The target is the ribonuclease P protein component from the Patescibacteria group, part of the enzyme that trims precursor tRNA.

Target sequence: MLPRANRLVKESEFKQVAQKARPLHSQFLILKKIPFHDNPTVFGLVISAKVSKKAVVRNQIRRRLRAILRSGLPNIASGFKVMLVVKNAMIGRNFKEIESDLNGLLKKSNLL

Starting design, a 74-residue minibinder: DEGDFDLDKYFSDEKLDKIEAFVKENPEKAKELLEKWENGDYSDPILKLLSEDALFAAFIFYMQYVSEQLEKQQ

Structure prediction before any mutation:
């Protein structure tokens, strides 16, 4: 479970990150980040009912993403607000596919 | 308190479908509006009339549109 200290929770901060950052893409995700100096890195997840109408499916995706982020935290750069947007392509993917995709995106964004 | 953002909180399915359709039918205009929004340029009257929630929804749908176009290039 991703610690509360590493969670982006304010709606205004999601909109700030969406407004100000340039996107990076993976097969399953979009990443935007902005500086958050002198703070731990925080992650916010965006998944729309357009990806799946089933709450159980959306919550499974959230749990998998947070588990991968938690295990990677010791190696993730501090000092960012990060937003991850889930693409339709995530549907039906297994944990190893999601883990590889997210870790590759984190490396591409210089967070790993 | 999971740190999630849910567009359904702000818009009905019908409104979300309309925003998505606008982006897919007018990708260059959507790009222009979102770039102005990113730069803090509110000189375009359309940006003065749109809520931050609508702009965020348009951003999400535009990013999905771009992703689909990049996949088609392969």
């Amino acid at each position: 479970m991703l610690p509360r200290a590493n969670r982006l929770v304010k709606e205004s901060e999601f909109k700030q990150v969406a407004q100000k950052a340039r996107p990076l893409h993976s097969q399953f995700l979009i990443l935007k980040k902005i500086p958050f100096h002198d703070n731990p890195t925080v992650f916010g997840l965006v998944i729309s009912a357009k990806v799946s109408k089933k709450a159980v499916v959306r919550n499974q995706i959230r749990r998998r993403l947070r588990a991968i982020l938690r295990s990677g935290l010791p190696n993730i750069a501090s000092g960012f607000k990060v937003m991850l947007v889930v693409k339709n392509a995530m549907i039906g993917r297994n944990f190893k596919e999601i883990e590889s995709d997210l870790n590759g995106l984190l490396k591409k964004s210089n967070l790993l | 308190d999971e740190g999630d953002f849910d567009l359904d909180k702000y818009f009905s399915d019908e409104k979300l479908d309309k925003i998505e359709a606008f982006v897919k039918e007018n990708p260059e205009k959507a790009k222009e509006l979102l770039e102005k929004w990113e730069n803090g340029d509110y000189s375009d009257p359309i940006l003065k009339l749109l809520s931050e929630d609508a702009l965020f929804a348009a951003f999400i749908f535009y990013m999905q549109y771009v992703s689909e176009q990049l996949e088609k290039q392969q």

The target's site combines strand residues, including I30, K32, L45, V46, M83 and V85, with a helix bearing E11, F14, K15, A18 and Q19. It also includes the basic residues K50, K53, R62, R66 and K87. The binder meets it through an N-terminal loop and helices 1, 2 and 4.

Each candidate makes substitutions in the template, the best binder so far. All structures and outcomes here are computed predictions, not laboratory measurements.

## Candidate 1

As far as binding the target goes, D to N at position 53 is predicted to be strongly detrimental. In helix 4, binder D53 forms a salt bridge with target K15. Asparagine keeps the size but drops the charge, which may matter in this template, though the candidate yields no reliable complex to inspect. D53 stays.

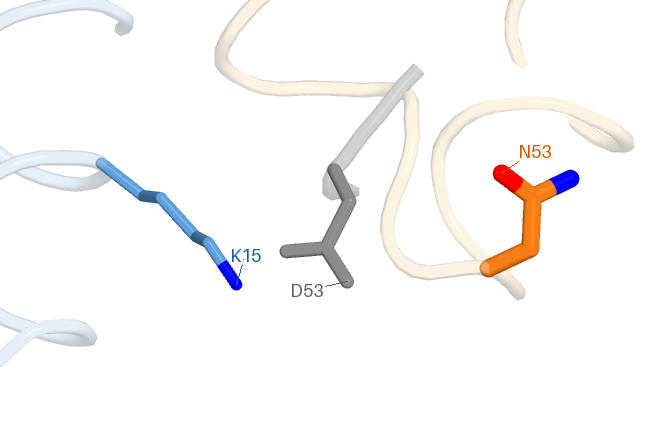
D to N at position 53 beside target K15, overlaid on the template's pose, with the old side chain gray, the new orange and target residues blue. Here and below, any dashes link polar atoms that lie close in one sampled model; a bond that most other predictions lack is treated as absent in the text.

## Candidate 2

Scoring F to Y at position 5, E to K at 52 and F to P at 56 suggests much poorer predicted binding. Binder F5 rests against target E11, F14 and K15, E52 grazes K15, and F56 nestles among target F14, K15, A18, V46 and M83. Proline could disrupt both that packing and helix 4, but the candidate cannot be placed confidently and no substitution is isolated. The template stands.

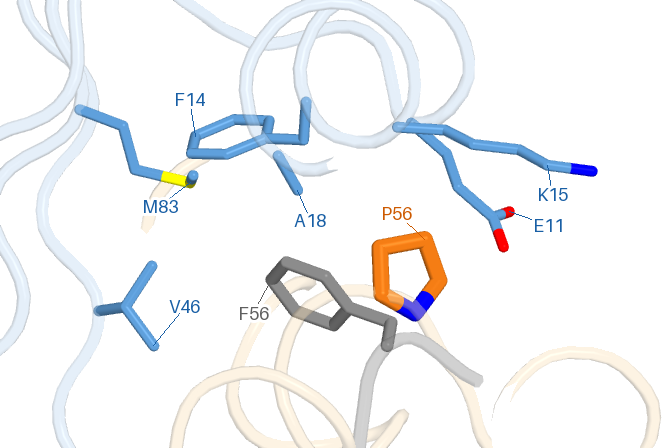
F to P at position 56, with target E11, F14, K15, A18, V46 and M83.

## Candidate 3

With F to N at position 56, predicted binding goes down sharply, leaving no dependable pose. A small polar amide presumably cannot replace the ring against the largely hydrophobic patch around target F14, V46 and M83. F56 is kept.

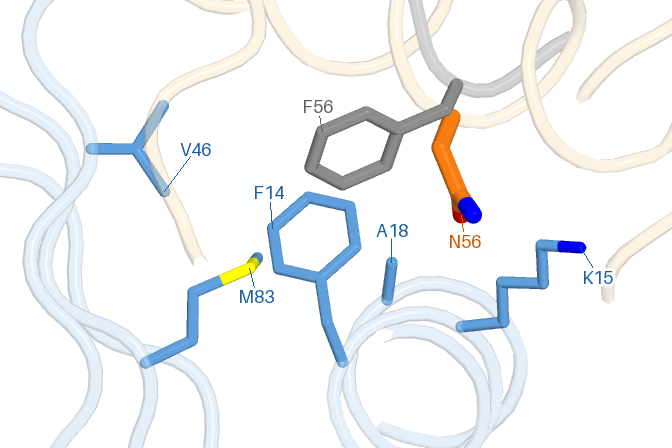
F to N at position 56, with target F14, K15, A18, V46 and M83.

## Candidate 4

Predicted binding with L to Y at positions 7 and 16 and E to Y at 20 holds. Binder Y7 reaches target F14 and V46, Y16 makes no lasting contact, and Y20 trades a salt bridge to target K50 for packing. The loop gains a salt bridge to target R58 but loses contacts with R62 and R66. Gains and losses may cancel, and the template is unchanged.

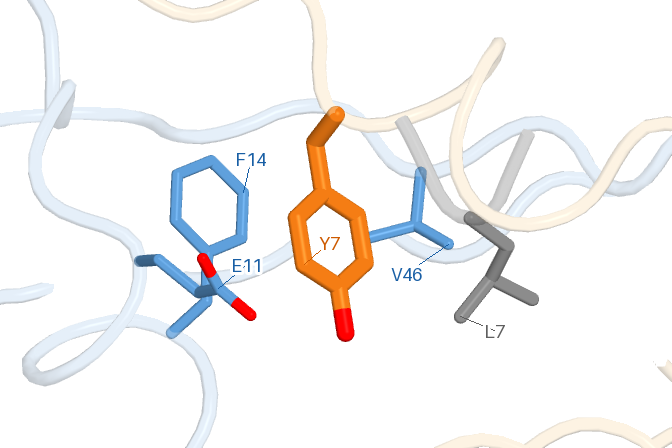
L to Y at position 7 near target E11, F14 and V46, with the template overlaid on the new pose.

## Candidate 5

Together, L to K at position 16, D to E at 17 and S to L at 67 are predicted to be very detrimental to binding. Binder L16 brushes target K50, D17 pairs with that lysine, and S67 hydrogen-bonds to target K87. The new lysine may repel K50, and leucine lacks serine's hydroxyl, but without a trustworthy pose the cause stays open. None is kept.

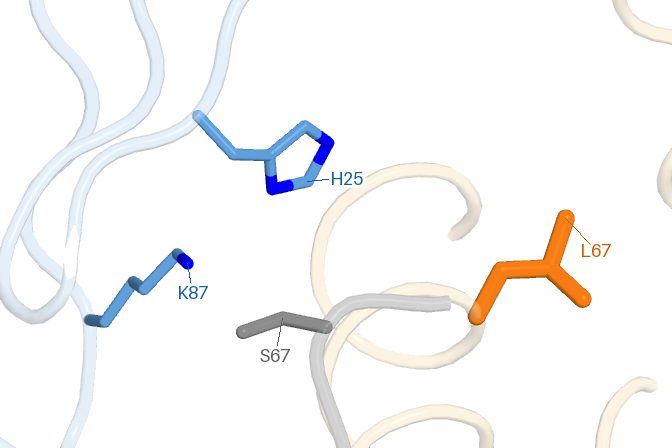
S to L at position 67 near target H25 and K87, overlaid on the template's pose.

## Candidate 6

Modelling F to Y at position 5 suggests essentially unchanged binding. Either ring lies against target E11, F14 and K15, and the backbone hydrogen bond to target L45 persists. The hydroxyl seems to add little, and F5 remains.

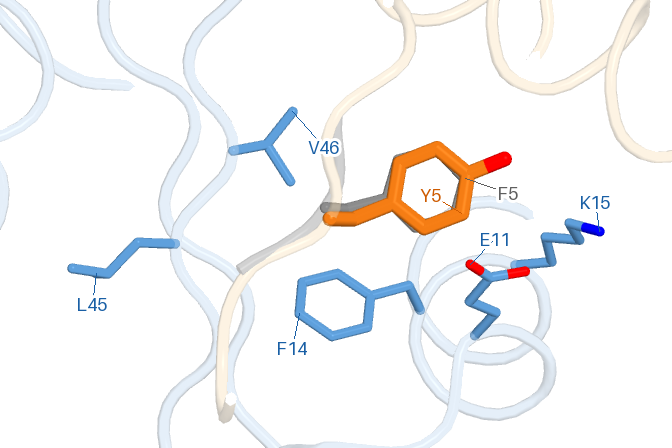
F to Y at position 5, with target E11, F14, K15, L45 and V46.

## Candidate 7

With F to N at position 59, predicted binding goes up. In helix 4, phenylalanine leans on target A18, K32 and M83, whereas asparagine hydrogen-bonds to K32, whose charged tip plausibly prefers a polar partner. Binder M63 also gains contact with K32 and E71 pairs with target K87, although binder E38 and F56 lose some packing. This becomes the template.

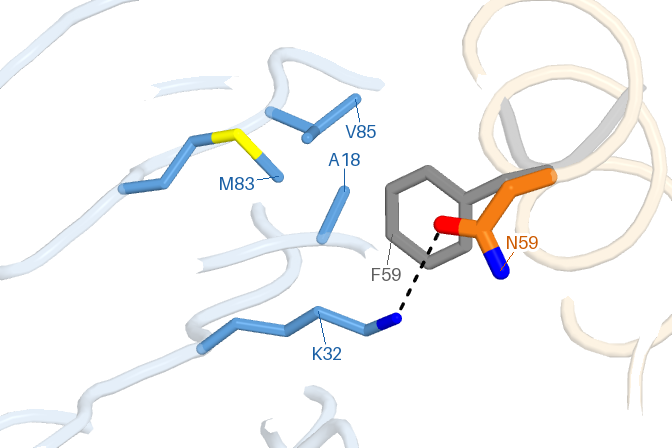
F to N at position 59, with target A18, K32, M83 and V85.

## Candidate 8

Binding with N to Q at position 59 is expected to hold. The longer amide keeps the bond to target K32 and reaches target A18, touching it and hydrogen-bonding to its backbone. Binder E71 loses its salt bridge, perhaps offsetting this. The template retains N59.

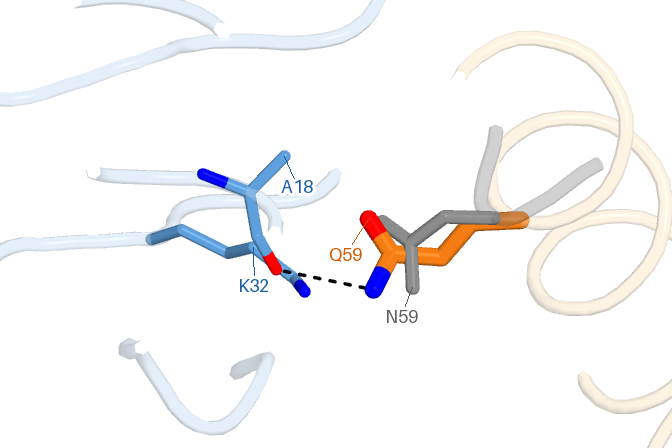
N to Q at position 59, with target A18 and K32.

## Candidate 9

As far as binding goes, E to G at position 38 with D to N at 53 is predicted to be beneficial. Position 38, in helix 2, only skims the target before and after, while N53 hydrogen-bonds to target K15 in place of the salt bridge. The same asparagine fares badly in candidate 1, so context evidently matters, though the contacts do not explain the gain. Both substitutions are carried forward.

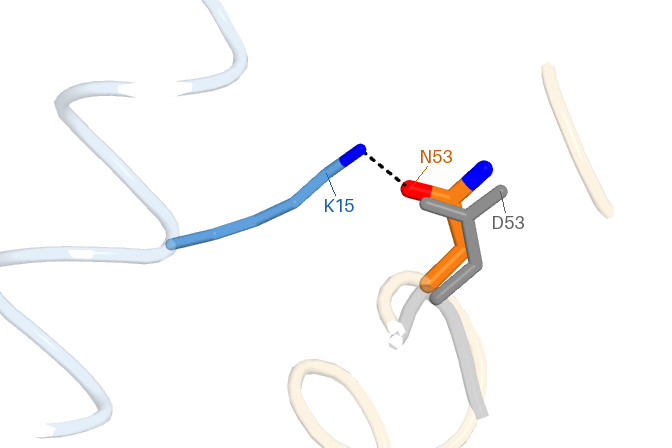
D to N at position 53, with target K15.

## Candidate 10

Scoring F to R at position 5 suggests poorer predicted binding. Arginine still touches target E11 and F14 and adds hydrogen bonds to the backbone of target V9 and I47. Binder D6 gains salt bridges, but binder K9 loses its pairing with E11. The added polar contacts apparently cannot make up for the aromatic ring, so F5 stays.

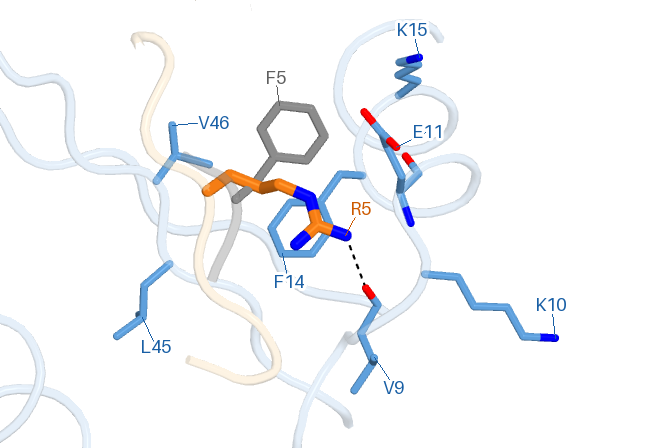
F to R at position 5, with target V9, E11, F14, K15 and L45.

## Candidate 11

With E to Y at position 2, N to Q at 59 and M to Y at 63, computed binding rises. Position 2 gives up a backbone hydrogen bond to target R66, and Q59 again engages target A18 and K32. Y63 keeps methionine's packing against target P23, I30 and K32, extends it to H25 and hydrogen-bonds to K32. Binder Y42 and Q64 gain hydrogen bonds to target Q19 and N88, respectively. Since Q59 alone was neutral earlier, Y63 is a plausible but unproven contributor. All three enter the template.

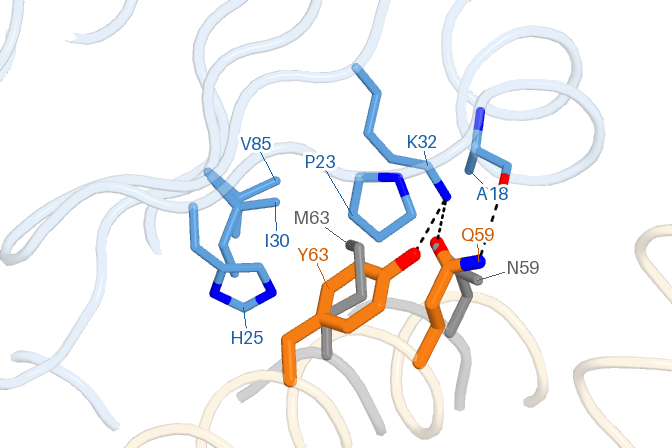
M to Y at position 63 and N to Q at 59, with target A18, P23, H25, I30 and K32.

## Candidate 12

Predicted binding with E to R at position 20, G to E at 40 and Q to Y at 64 worsens greatly, and no credible pose emerges. Arginine puts a like charge where E20 pairs with target K50. Glutamate may strain the loop near target Q19, and tyrosine may forfeit Q64's bond to the backbone of target N88. Any of these could contribute, and none is adopted.

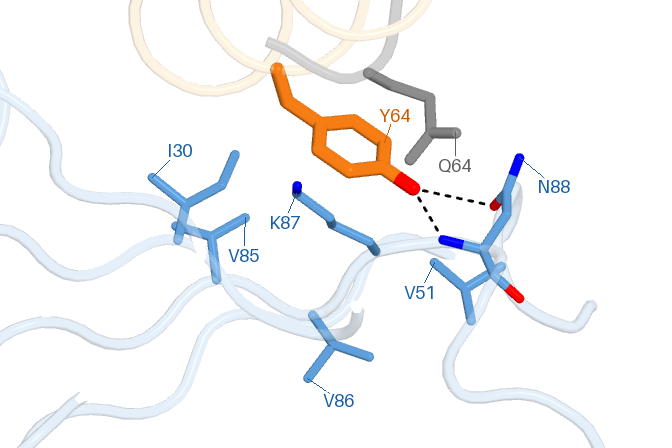
Q to Y at position 64, with target I30, V85, K87 and N88.

## Candidate 13

For binding, Y to W at position 10 is predicted to be neutral. In the N-terminal loop, tryptophan preserves tyrosine's packing and hydrogen bond with target E11 and adds contact with target K15. Either aromatic donor seems adequate, and Y10 remains.

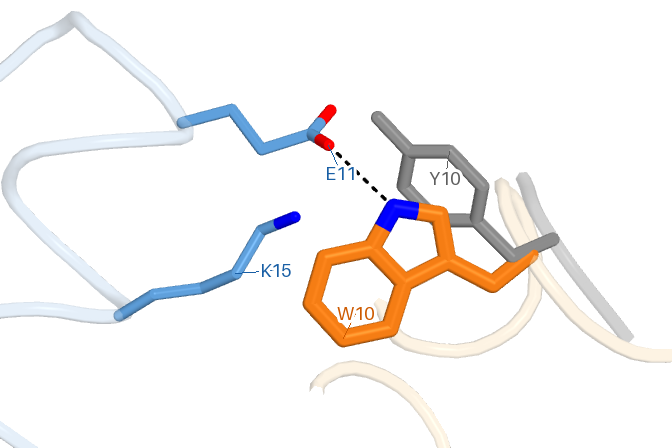
Y to W at position 10, with target E11 and K15.

## Candidate 14

Modelling F to W at position 56 suggests far poorer binding. Tryptophan retains target F14, A18, V46 and M83 as neighbours and adds K15, so the contacts alone do not explain the drop. The larger ring may fit this patch badly. F56 stays.

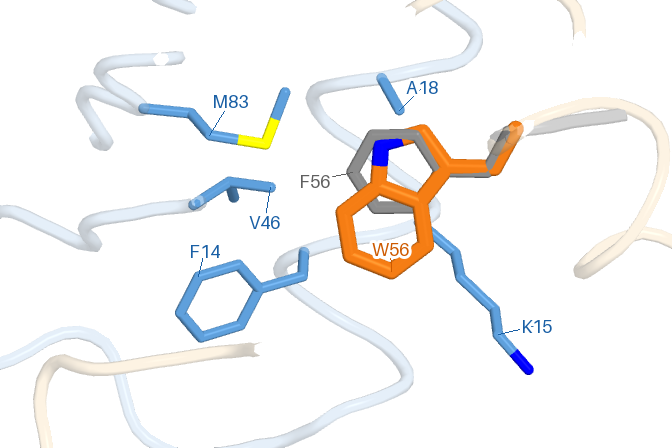
F to W at position 56, with target F14, K15, A18, V46 and M83.

## Candidate 15

With L to F at position 16, F to N at 56 and Y to M at 63, predicted binding falls steeply and the pose is uncertain. Binder L16 has no stable contact to lose, but N56 repeats a substitution already damaging alone, and methionine lacks the ring and hydroxyl that meet target H25 and K32. The template stands.

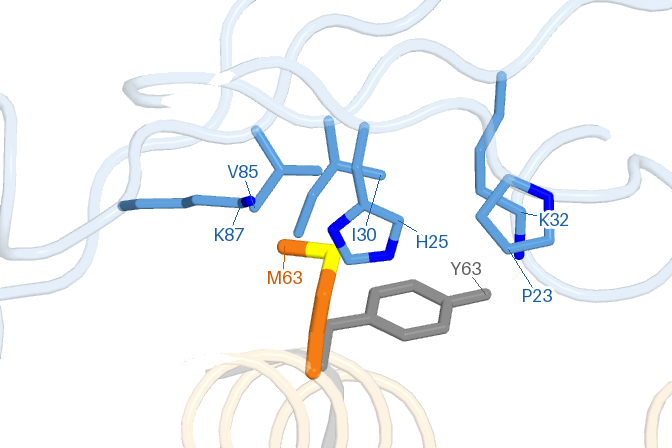
Y to M at position 63 near target P23, H25, I30 and K32, overlaid on the template's pose.

## Candidate 16

Binding with Y to Q at position 2, F to K at 5 and Y to E at 42 is predicted to worsen severely. Binder Y2 hardly meets the target, but F5 lies against target E11 and F14, and Y42 hydrogen-bonds to target Q19. Losing the ring at 5 may hurt, as in candidate 10, though there is no reliable structure to check. All are discarded.

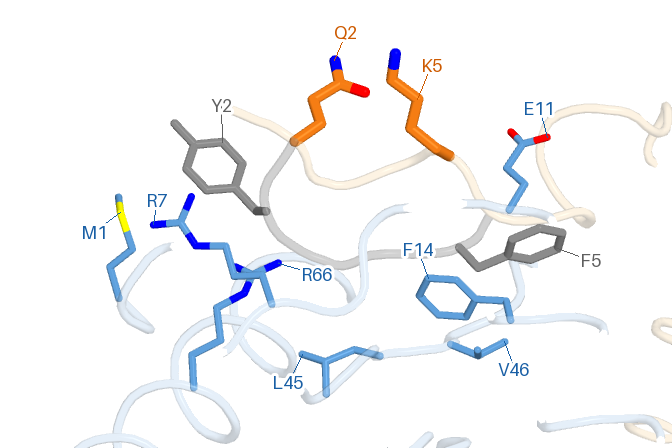
F to K at position 5 and Y to Q at 2 near target R7, E11, F14 and R66, overlaid on the template's pose.

## Candidate 17

As far as binding goes, D to P at position 13, D to L at 17 and E to L at 20 are predicted to be highly detrimental. Helix 1 loses its salt bridges to target K53 and K50, with the leucines offering K50 only nonpolar contact. Losing the bridge at 20 is tolerated in candidate 4, so the collective loss of charge, or the proline, is the likelier cause. The acids remain.

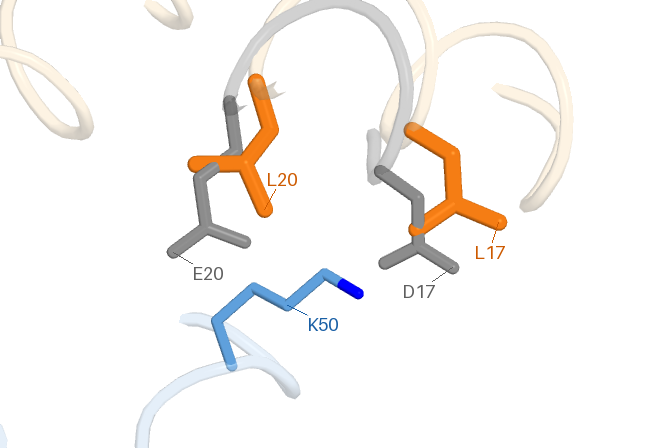
E to L at position 20 and D to L at 17, with target K50.

## Candidate 18

Scoring D to P at position 4, F to E at 5 and L to K at 16 suggests much weaker predicted binding, without a convincing pose. Proline cannot reproduce D4's salt bridges to target R62 and R66, and glutamate replaces a ring with a like charge beside target E11. Position 16 has no steady contact in the template. The effects cannot be separated, and nothing is kept.

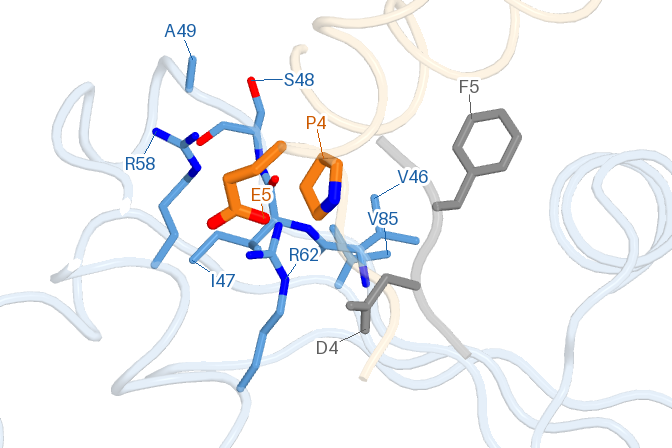
F to E at position 5 and D to P at 4 near target V46, I47, R58 and R62, overlaid on the template's pose.

## Candidate 19

With L to N at position 16 and Q to M at 59, predicted binding goes down substantially. Binder N16 merely grazes target K50. Methionine rests against target A18, K32 and M83, as the original phenylalanine does, losing glutamine's hydrogen bonds. That fits a preference for an amide at 59, although N16 could also destabilize helix 1. Neither is adopted.

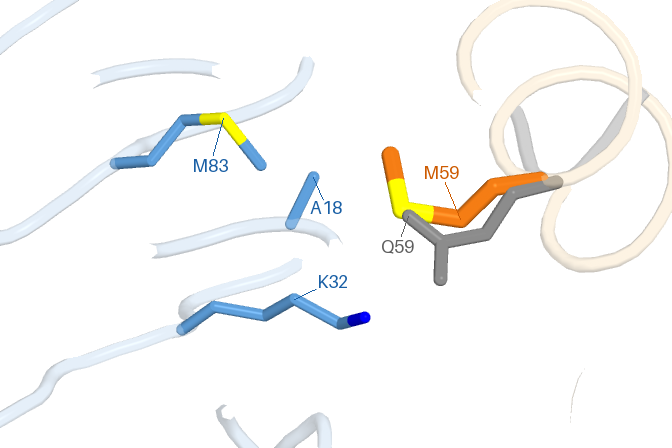
Q to M at position 59, with target A18, K32 and M83.

## The resulting design

Candidate 11 is the best overall, with predicted binding far better than the start. It carries E to Y at position 2, E to G at 38, D to N at 53, F to Q at 59 and M to Y at 63.

Final sequence: DYGDFDLDKYFSDEKLDKIEAFVKENPEKAKELLEKWGNGDYSDPILKLLSENALFAAQIFYYQYVSEQLEKQQ

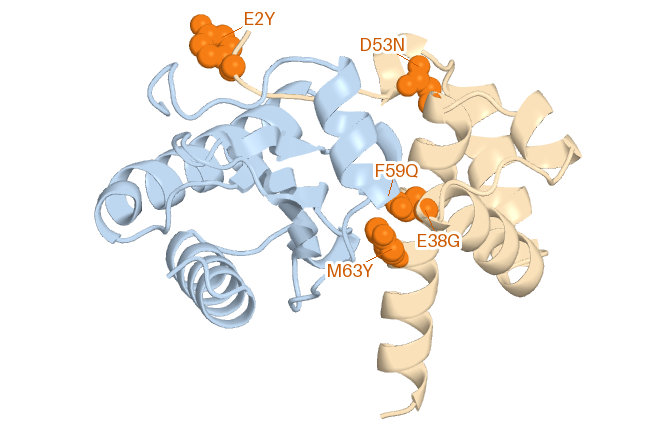
The final complex, with the target pale blue, the binder pale orange and side chains that differ from the start as orange spheres.

The predictions favor a binder anchored by helix 4 and the N-terminal loop. Position 56 prefers phenylalanine against target F14, A18, V46 and M83, and position 5 prefers phenylalanine or tyrosine against target E11 and F14. Position 59 favors an amide that hydrogen-bonds to target K32. Tyrosine at 63 and asparagine at 53 have support only in combination, and the latter is harmful alone in the starting design.

Grouped substitutions also argue, less directly, for keeping acids at 4, 13 and 17 opposite the target's arginines and lysines, and hydrogen-bonding side chains at 42, 64 and 67. The predictions disfavor a small polar or larger ring-bearing residue at 56 and a charge at 5, and more tentatively prolines at the interface or positive charge near target K50.